User: The target is a sigma factor-like helix-turn-helix DNA-binding protein from the Bacillus subtilis group, possibly just one domain of it. The binder is a nanobody.

Target: MEVLIDIHKAIELAGLTDRQRQAIELVYFGELTQAEAGKRMSITQQGVVAHLNAAADSLAEIYYYWASHGEGYAIRGTN

Starting nanobody: QVQLQESGGGLVQPGGSLRLSCAASGSISILNAMGWYRQVPGKERELVATITNSDSARFADSARGRFTISRGNAKNTVYLQMNNLKPEDTAVYYCWSADLLRFGGETWGQGTQVTVSS

The two are predicted to dock like this:
Amino acid sequence: MEVLIDIHKAIELAGLTDRQRQAIELVYFGELTQAEAGKRMSITQQGVVAHLNAAADSLAEIYYYWASHGEGYAIRGTN
Amino acid sequence: QVQLQESGGGLVQPGGSLRLSCAASGSISILNAMGWYRQVPGKERELVATITNSDSARFADSARGRFTISRGNAKNTVYLQMNNLKPEDTAVYYCWSADLLRFGGETWGQGTQVTVSS
């Protein structure tokens, strides 16, 4: 039986802050530049990058845990 | 759209070392993780190591303590340093990149053979 990775559940389990979620939404879903997102968030571009880096580290922990410990997590790139 | 190119595989004696390189072409976003999987014929690919844009690294138990992973200065190259190699490390090693926001958004290189044999 295959184990499917649910990105919405991964985002919940990663415990992203509101600012991290906002940075993702503006840059990746809203297609803003990091600088434009910074203006929307009232922070610097470097602040947006910091939020995105922290989010990536948290998401990677969930991704890594599932890939390392779950039989069937090797479905990535095959479906 | 990212393309991945591995290099550095080869034949080595037990106890030896190899360094694999992976060059990414195209854009790598902050929300991509990169790393290495390996595959022994007849088995599923297994994760070896991952690294994020901030250089946070994780290793499979089989690799911990013997392998290290790093990024180049421009962050578009990833290295896997493999030390104290064992016959069990014989496999095709694949460079890998995952979009952390998308289910199934992984990109794979073509693979490089590592053979550990006396």

Where is the site?

Expert: It is mostly helical, centred on the target's Val49 to Ser68, with Ile24 and Tyr28 alongside. Numbering runs sequentially along each chain, not by an antibody scheme. Nothing is measured in a lab: structures and outcomes alike come from computer prediction.

User: What does Leu101Glu do in the nanobody's CDR3?

Expert: It is predicted to weaken binding, so Leu101 stays. Leucine rests against the target's Ile24 and Tyr28, a greasy patch that probably suits a charge poorly. The glutamate variant has no reliable pose, so its contacts are unknown.

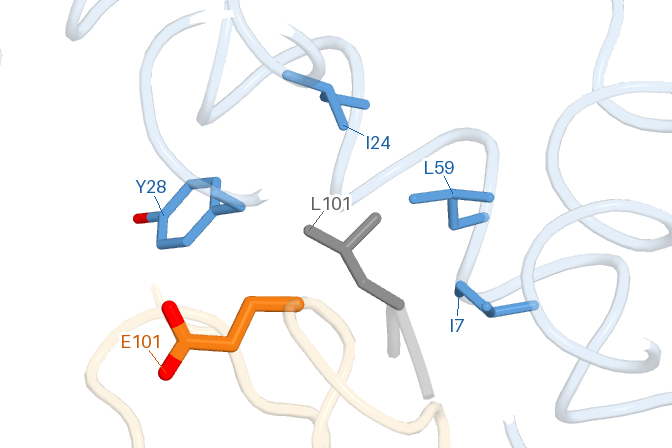
Leu101Glu near the target's Ile24 and Tyr28, with the old side chain gray, the new one orange and target residues blue. Only one of the repeated predictions is pictured each time, with dashes for its possible hydrogen bonds; the description keeps to bonds found in a majority of the models.

User: And Ala98Val, in the same loop?

Expert: This comes out ahead in the prediction and is kept. Both residues touch the target's Tyr63, but valine's two extra methyl groups may cover the ring better.

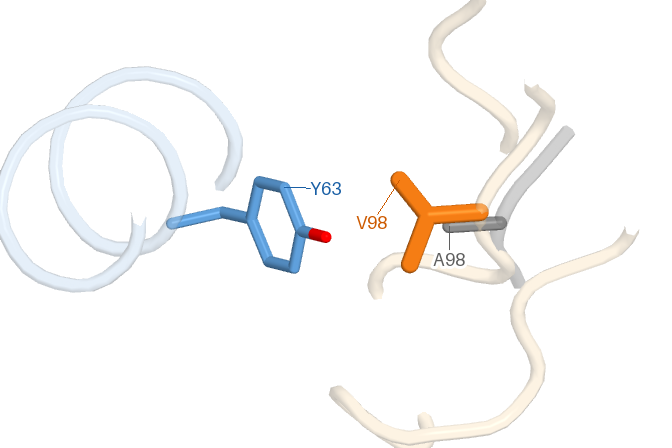
Ala98Val beside the target's Tyr63.

User: What about Leu31Phe + Ser56Arg, in CDR1 and CDR2?

Expert: The pair is predicted to strengthen binding, and both edits carry forward. Leu31 touches the target's Tyr28, Leu52 and Ala56; the larger phenylalanine also reaches Ile24, Ala55 and Leu59. Ser56 only grazes the target's Asp57, whereas arginine lies against it and forms a salt bridge with Glu61. The binder's Ser29 and Ile30 lose some packing. Either edit could explain the gain.

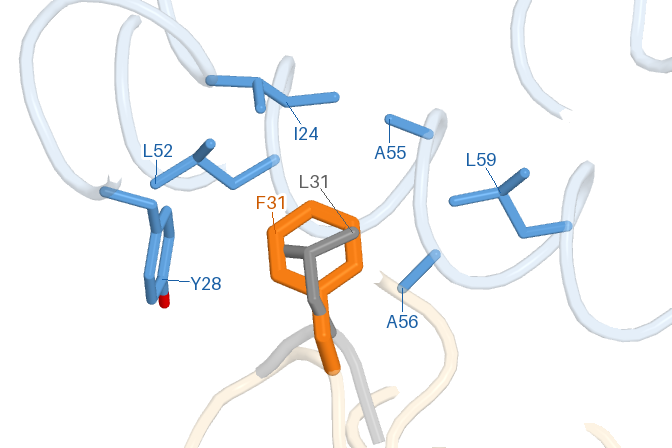
Leu31Phe among the target's Ile24, Tyr28, Leu52 and Leu59.

User: How does Ala33Tyr fare in CDR1?

Expert: It comes out ahead in the prediction and joins the best design so far. Alanine makes no consistent contact, while tyrosine meets the target's Ala60, Tyr63 and Tyr64, apparently filling unused space. The binder's Ser29 and Thr50 also gain packing, though its Leu101 loses one contact.

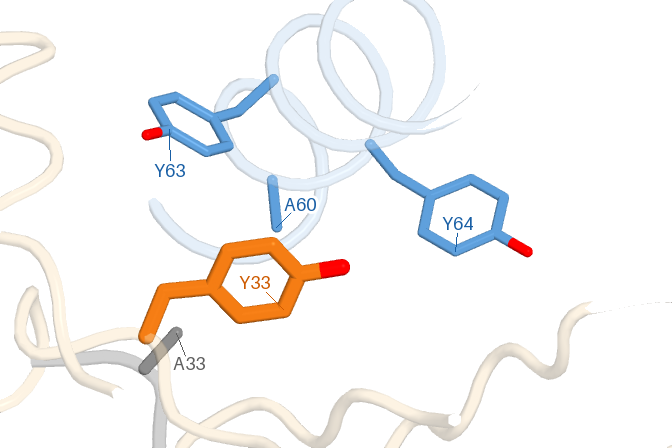
Ala33Tyr with the target's Ala60, Tyr63 and Tyr64.

User: What happens with Arg56Pro + Phe103Val?

Expert: Together they are predicted to weaken binding and are dropped. Proline still touches the target's Asp57, but the binder's salt bridges from positions 56 and 58 to Glu61 disappear. In CDR3, Phe103 by now nestles among the target's Ala10, Leu59, Ile62, Tyr63 and Trp66; valine merely brushes Ala74. Either loss could matter.

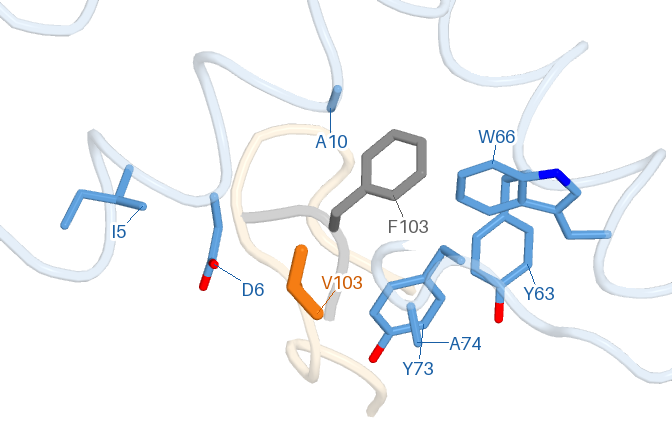
Phe103Val near the target's Ala10, Tyr63, Trp66 and Ala74.

User: And Ser54Asp + Glu106Tyr?

Expert: This variant falls far behind in the prediction. In CDR2, Ser54 hydrogen-bonds to the target's Asp57; aspartate loses that bond, perhaps through charge repulsion, and the binder's Thr52 lets go too. In CDR3, Glu106 hydrogen-bonds to the target's Tyr63, whereas tyrosine instead contacts Val3, Ile5 and Ala67. The two effects cannot be separated.

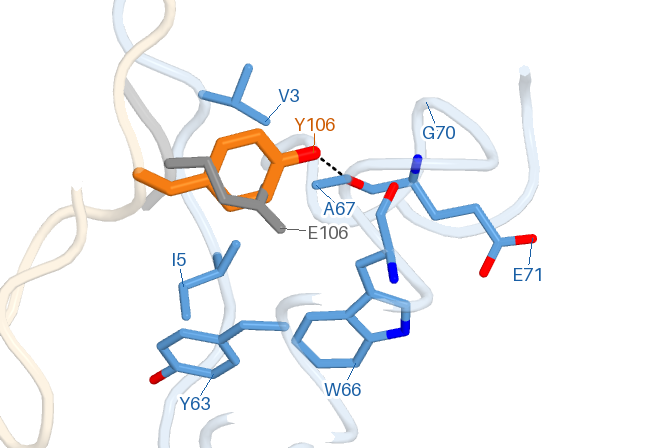
Glu106Tyr near the target's Val3, Ile5, Tyr63 and Ala67, with the old binder overlaid on the new pose.

User: What does Phe31Gly + Phe59Tyr do?

Expert: It is predicted to weaken binding. Glycine has no side chain to fill the phenylalanine's pocket and only skims the target's Tyr28 and Ala56. The binder's position 59 keeps its backbone hydrogen bond to the target's Tyr64. The emptied pocket is the likelier cause, though neither edit is isolated.

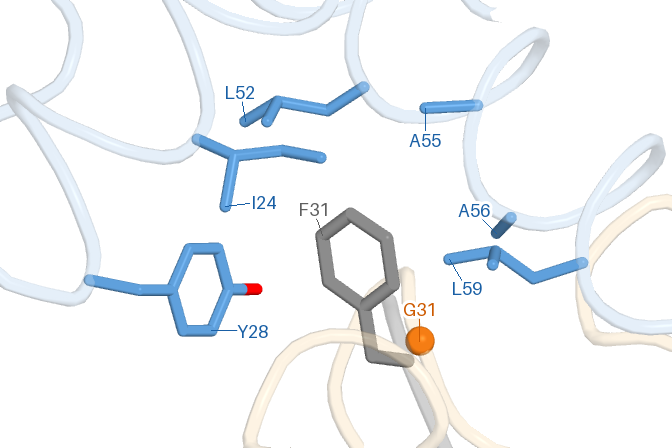
Phe31Gly among the target's Ile24, Tyr28, Leu52 and Ala56.

User: And Phe31Met alone?

Expert: Methionine comes out behind in the prediction. Although hydrophobic, it keeps no stable contact with the target, which suggests that the pocket prefers a rigid ring to a flexible chain.

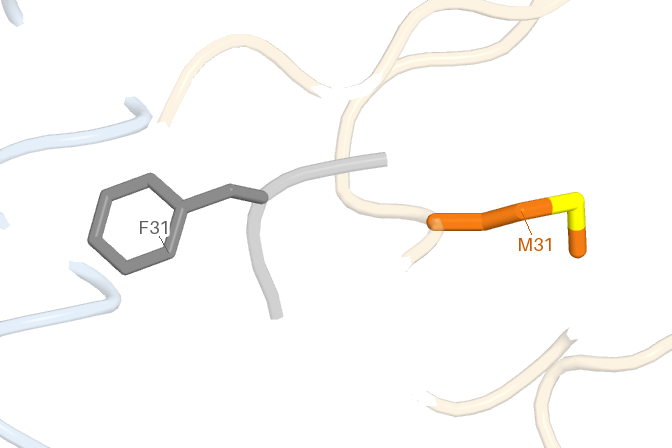
Phe31Met, with the old binder overlaid on the new pose and no target residue close enough to draw.

User: How about Tyr33Ile + Phe103Asp?

Expert: Weaker binding is predicted, and the pose shifts. Of the tyrosine's partners on the target, isoleucine retains only Ala60. Aspartate leaves the phenylalanine's hydrophobic cluster, touches the target's Val3 and sits near its similarly charged Asp6. Both edits plausibly contribute.

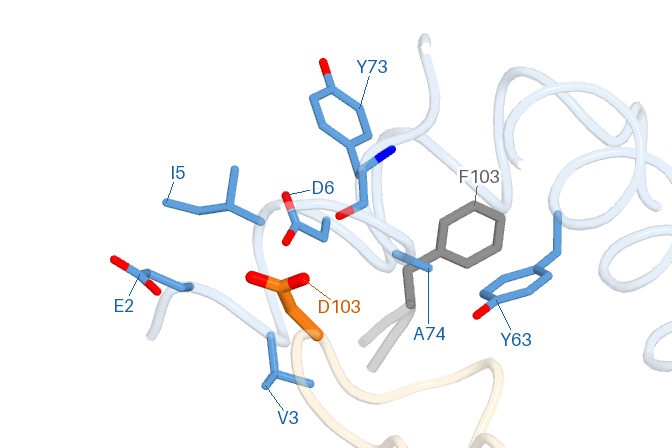
Phe103Asp near the target's Val3, Asp6 and Tyr63.

User: What about Tyr33Phe + Thr52Ser?

Expert: The pair is predicted to weaken binding greatly. Phenylalanine, lacking the hydroxyl, keeps the target's Ala60 and Tyr63 but loses Tyr64. Serine, lacking threonine's methyl, keeps the hydrogen bond to the target's Asp57 but not the packing. These small losses do not fully explain so large a drop.

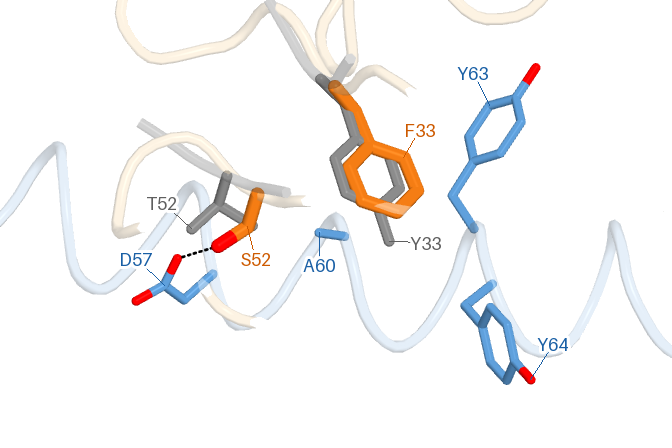
Tyr33Phe + Thr52Ser with the target's Asp57, Ala60, Tyr63 and Tyr64.

User: What does Glu106Gln do?

Expert: Predicted binding is about the same, so Glu106 stays. Glutamine gives up the hydrogen bond to the target's Tyr63 and the packing against Ile75, suggesting that neither is essential.

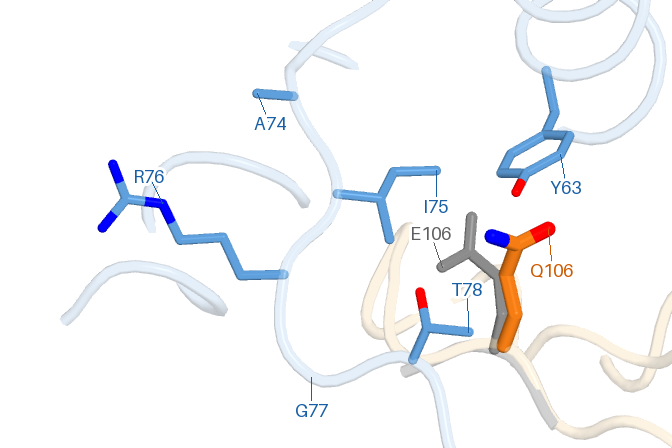
Glu106Gln near the target's Tyr63 and Ile75.

User: And Arg56Ser, back to the starting residue?

Expert: It comes out level in the prediction, and arginine remains. Serine loses the salt bridge to the target's Glu61 and hardly reaches Asp57. That suggests Phe31 supplied most of the earlier paired gain.

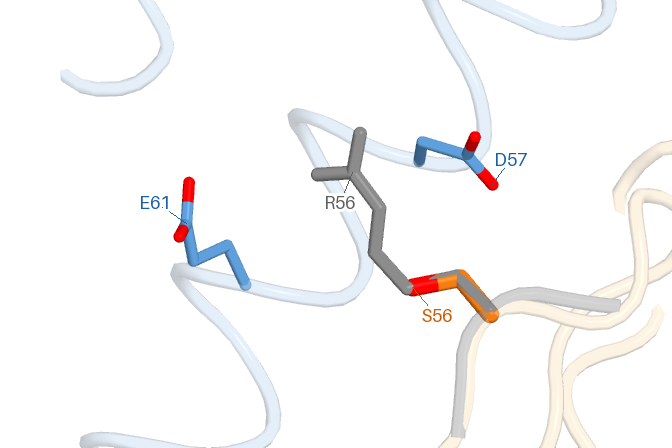
Arg56Ser beside the target's Asp57 and Glu61.

User: How does Phe31Trp fare?

Expert: It lands far behind in the prediction. Tryptophan keeps most of the pocket contacts but loses the target's Tyr28, and the binder's neighbouring Leu101 comes away from the target's Ile24. The double ring may be too bulky for this shared space.

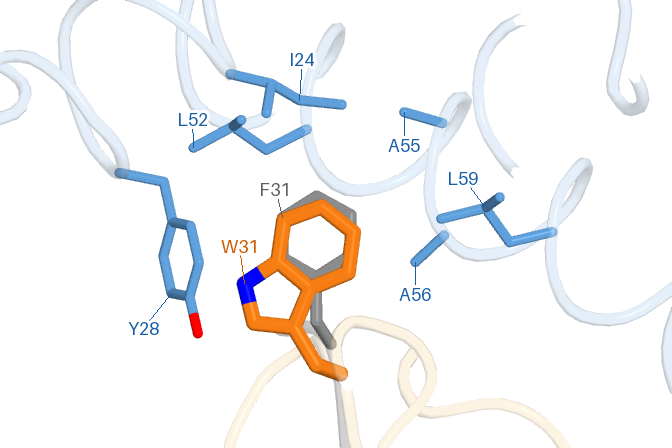
Phe31Trp among the target's Ile24, Tyr28, Leu52 and Leu59.

User: And Tyr33Trp?

Expert: This edit is predicted to weaken binding. Tryptophan still touches the target's Ala60, Tyr63 and Tyr64, but the binder's Trp96 and Val98 lose their hold on Tyr63. Its bulk may displace those neighbours, which a new backbone hydrogen bond from the binder's Leu100 does not seem to offset.

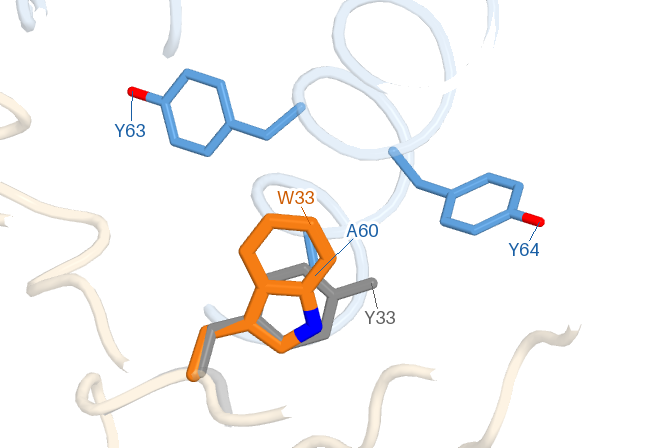
Tyr33Trp with the target's Ala60, Tyr63 and Tyr64.

User: What happens with Tyr33Leu + Ser54Glu?

Expert: The variant comes out behind in the prediction. Leucine touches the target's Ala60 and Tyr63 but misses Tyr64. Glutamate hydrogen-bonds to the target's Asn53 instead of Asp57, whose charge may repel it. Either change could be responsible.

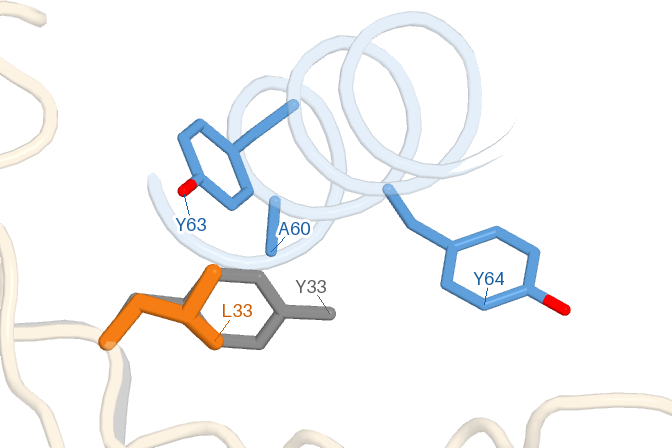
Tyr33Leu with the target's Ala60, Tyr63 and Tyr64.

User: What about Arg58Lys in CDR2?

Expert: Little changes in predicted binding, and Arg58 stays. Lysine preserves both the salt bridge to the target's Glu61 and the packing on Tyr64, so either long, positive side chain seems to serve.

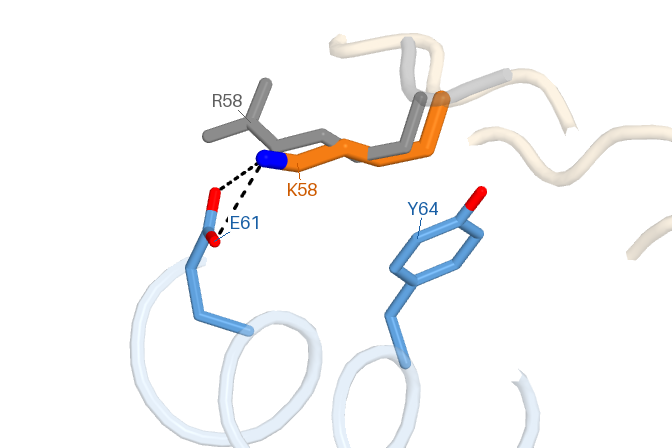
Arg58Lys beside the target's Glu61 and Tyr64.

User: And Ser54Arg?

Expert: Binding is predicted to weaken. Arginine replaces serine's hydrogen bond to the target's Asp57 with a salt bridge, but the binder's Thr52, Leu100 and Phe103 each lose a packing contact. Small size may matter more here than complementary charge.

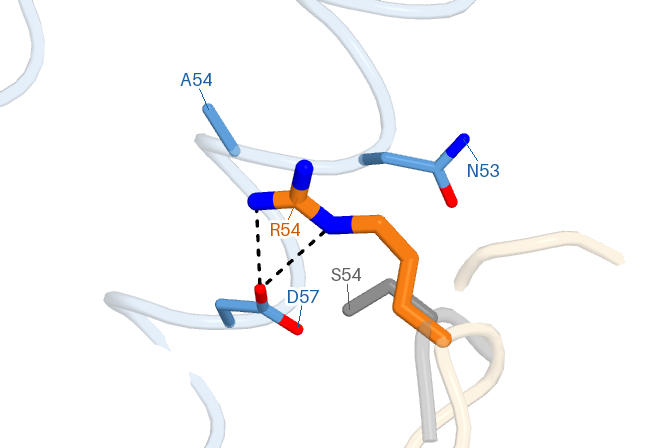
Ser54Arg near the target's Asn53 and Asp57.

User: What does Val98Ile do?

Expert: It comes out roughly even in the prediction, so valine stays. Isoleucine also rests on the target's Tyr63. That residue gains a hydrogen bond from the binder's Tyr37 but loses contacts with its Leu100 and Glu106, changes that may cancel.

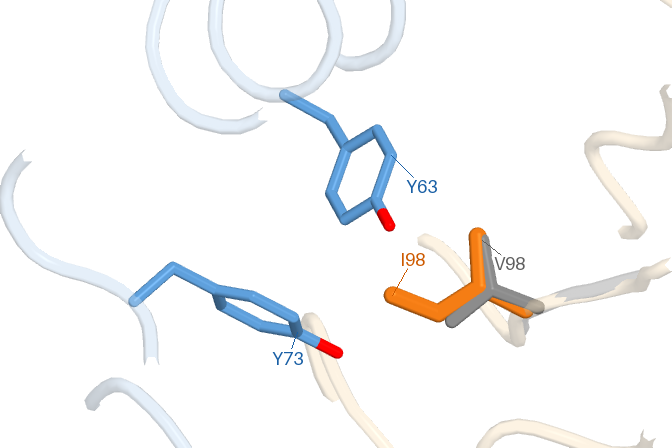
Val98Ile near the target's Tyr63 and Tyr73.

User: And Leu101Ala?

Expert: It is predicted to weaken binding sharply. Alanine still touches the target's Tyr28 but cannot reach Ile24. Together with the glutamate result, this suggests a need for a sizeable nonpolar side chain.

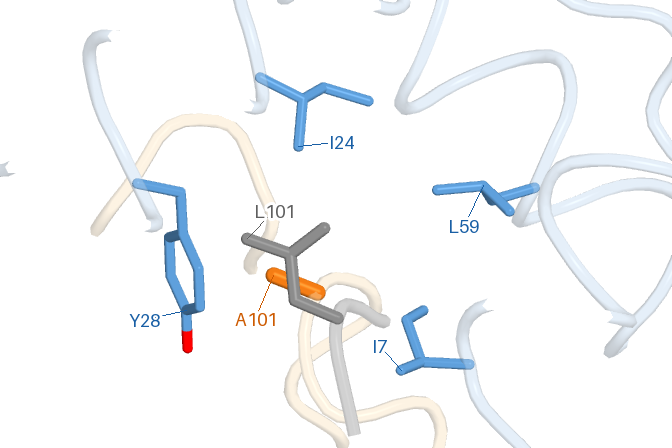
Leu101Ala near the target's Ile24 and Tyr28.

User: Which design is best overall?

Expert: The one with Leu31Phe + Ala33Tyr + Ser56Arg + Ala98Val. It comes out far ahead of the start in the prediction, with moderate confidence in the modelled interface.

Final nanobody: QVQLQESGGGLVQPGGSLRLSCAASGSISIFNYMGWYRQVPGKERELVATITNSDRARFADSARGRFTISRGNAKNTVYLQMNNLKPEDTAVYYCWSVDLLRFGGETWGQGTQVTVSS

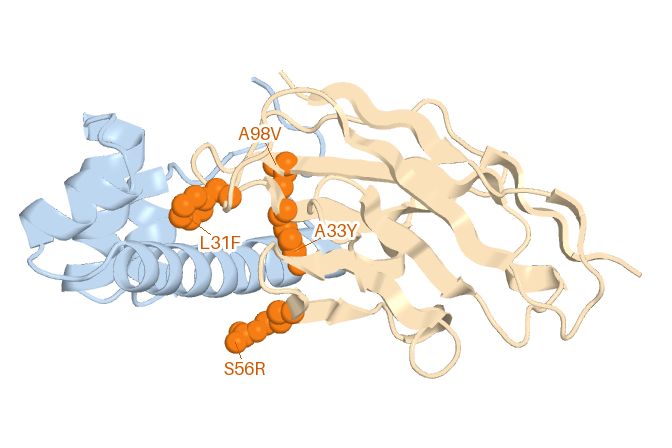
The whole final complex, with the target pale blue, the binder pale orange and side chains that differ from the start as orange spheres.

User: What does this target want from a binder?

Expert: The predictions favor well-fitted hydrophobic packing. The binder's Phe31 and Leu101 cover the patch around the target's Ile24 and Tyr28. The binder's Tyr33 spans the target's Ala60, Tyr63 and Tyr64, with valine or isoleucine at binder position 98 against Tyr63. A ring at binder position 103 also appears useful, though it is changed only in paired edits.

Near the target's Asp57, the predictions favor keeping the binder's small hydrogen-bonding Thr52 and Ser54, the evidence for Thr52 again coming from a pair. Binder position 58 accepts arginine or lysine, while the charges at 56 and 106 seem dispensable.

They disfavor tryptophan at binder positions 31 and 33, methionine at 31, alanine or glutamate at 101, and long or charged residues at 54. An added salt bridge is not expected to help if it costs the packing around it.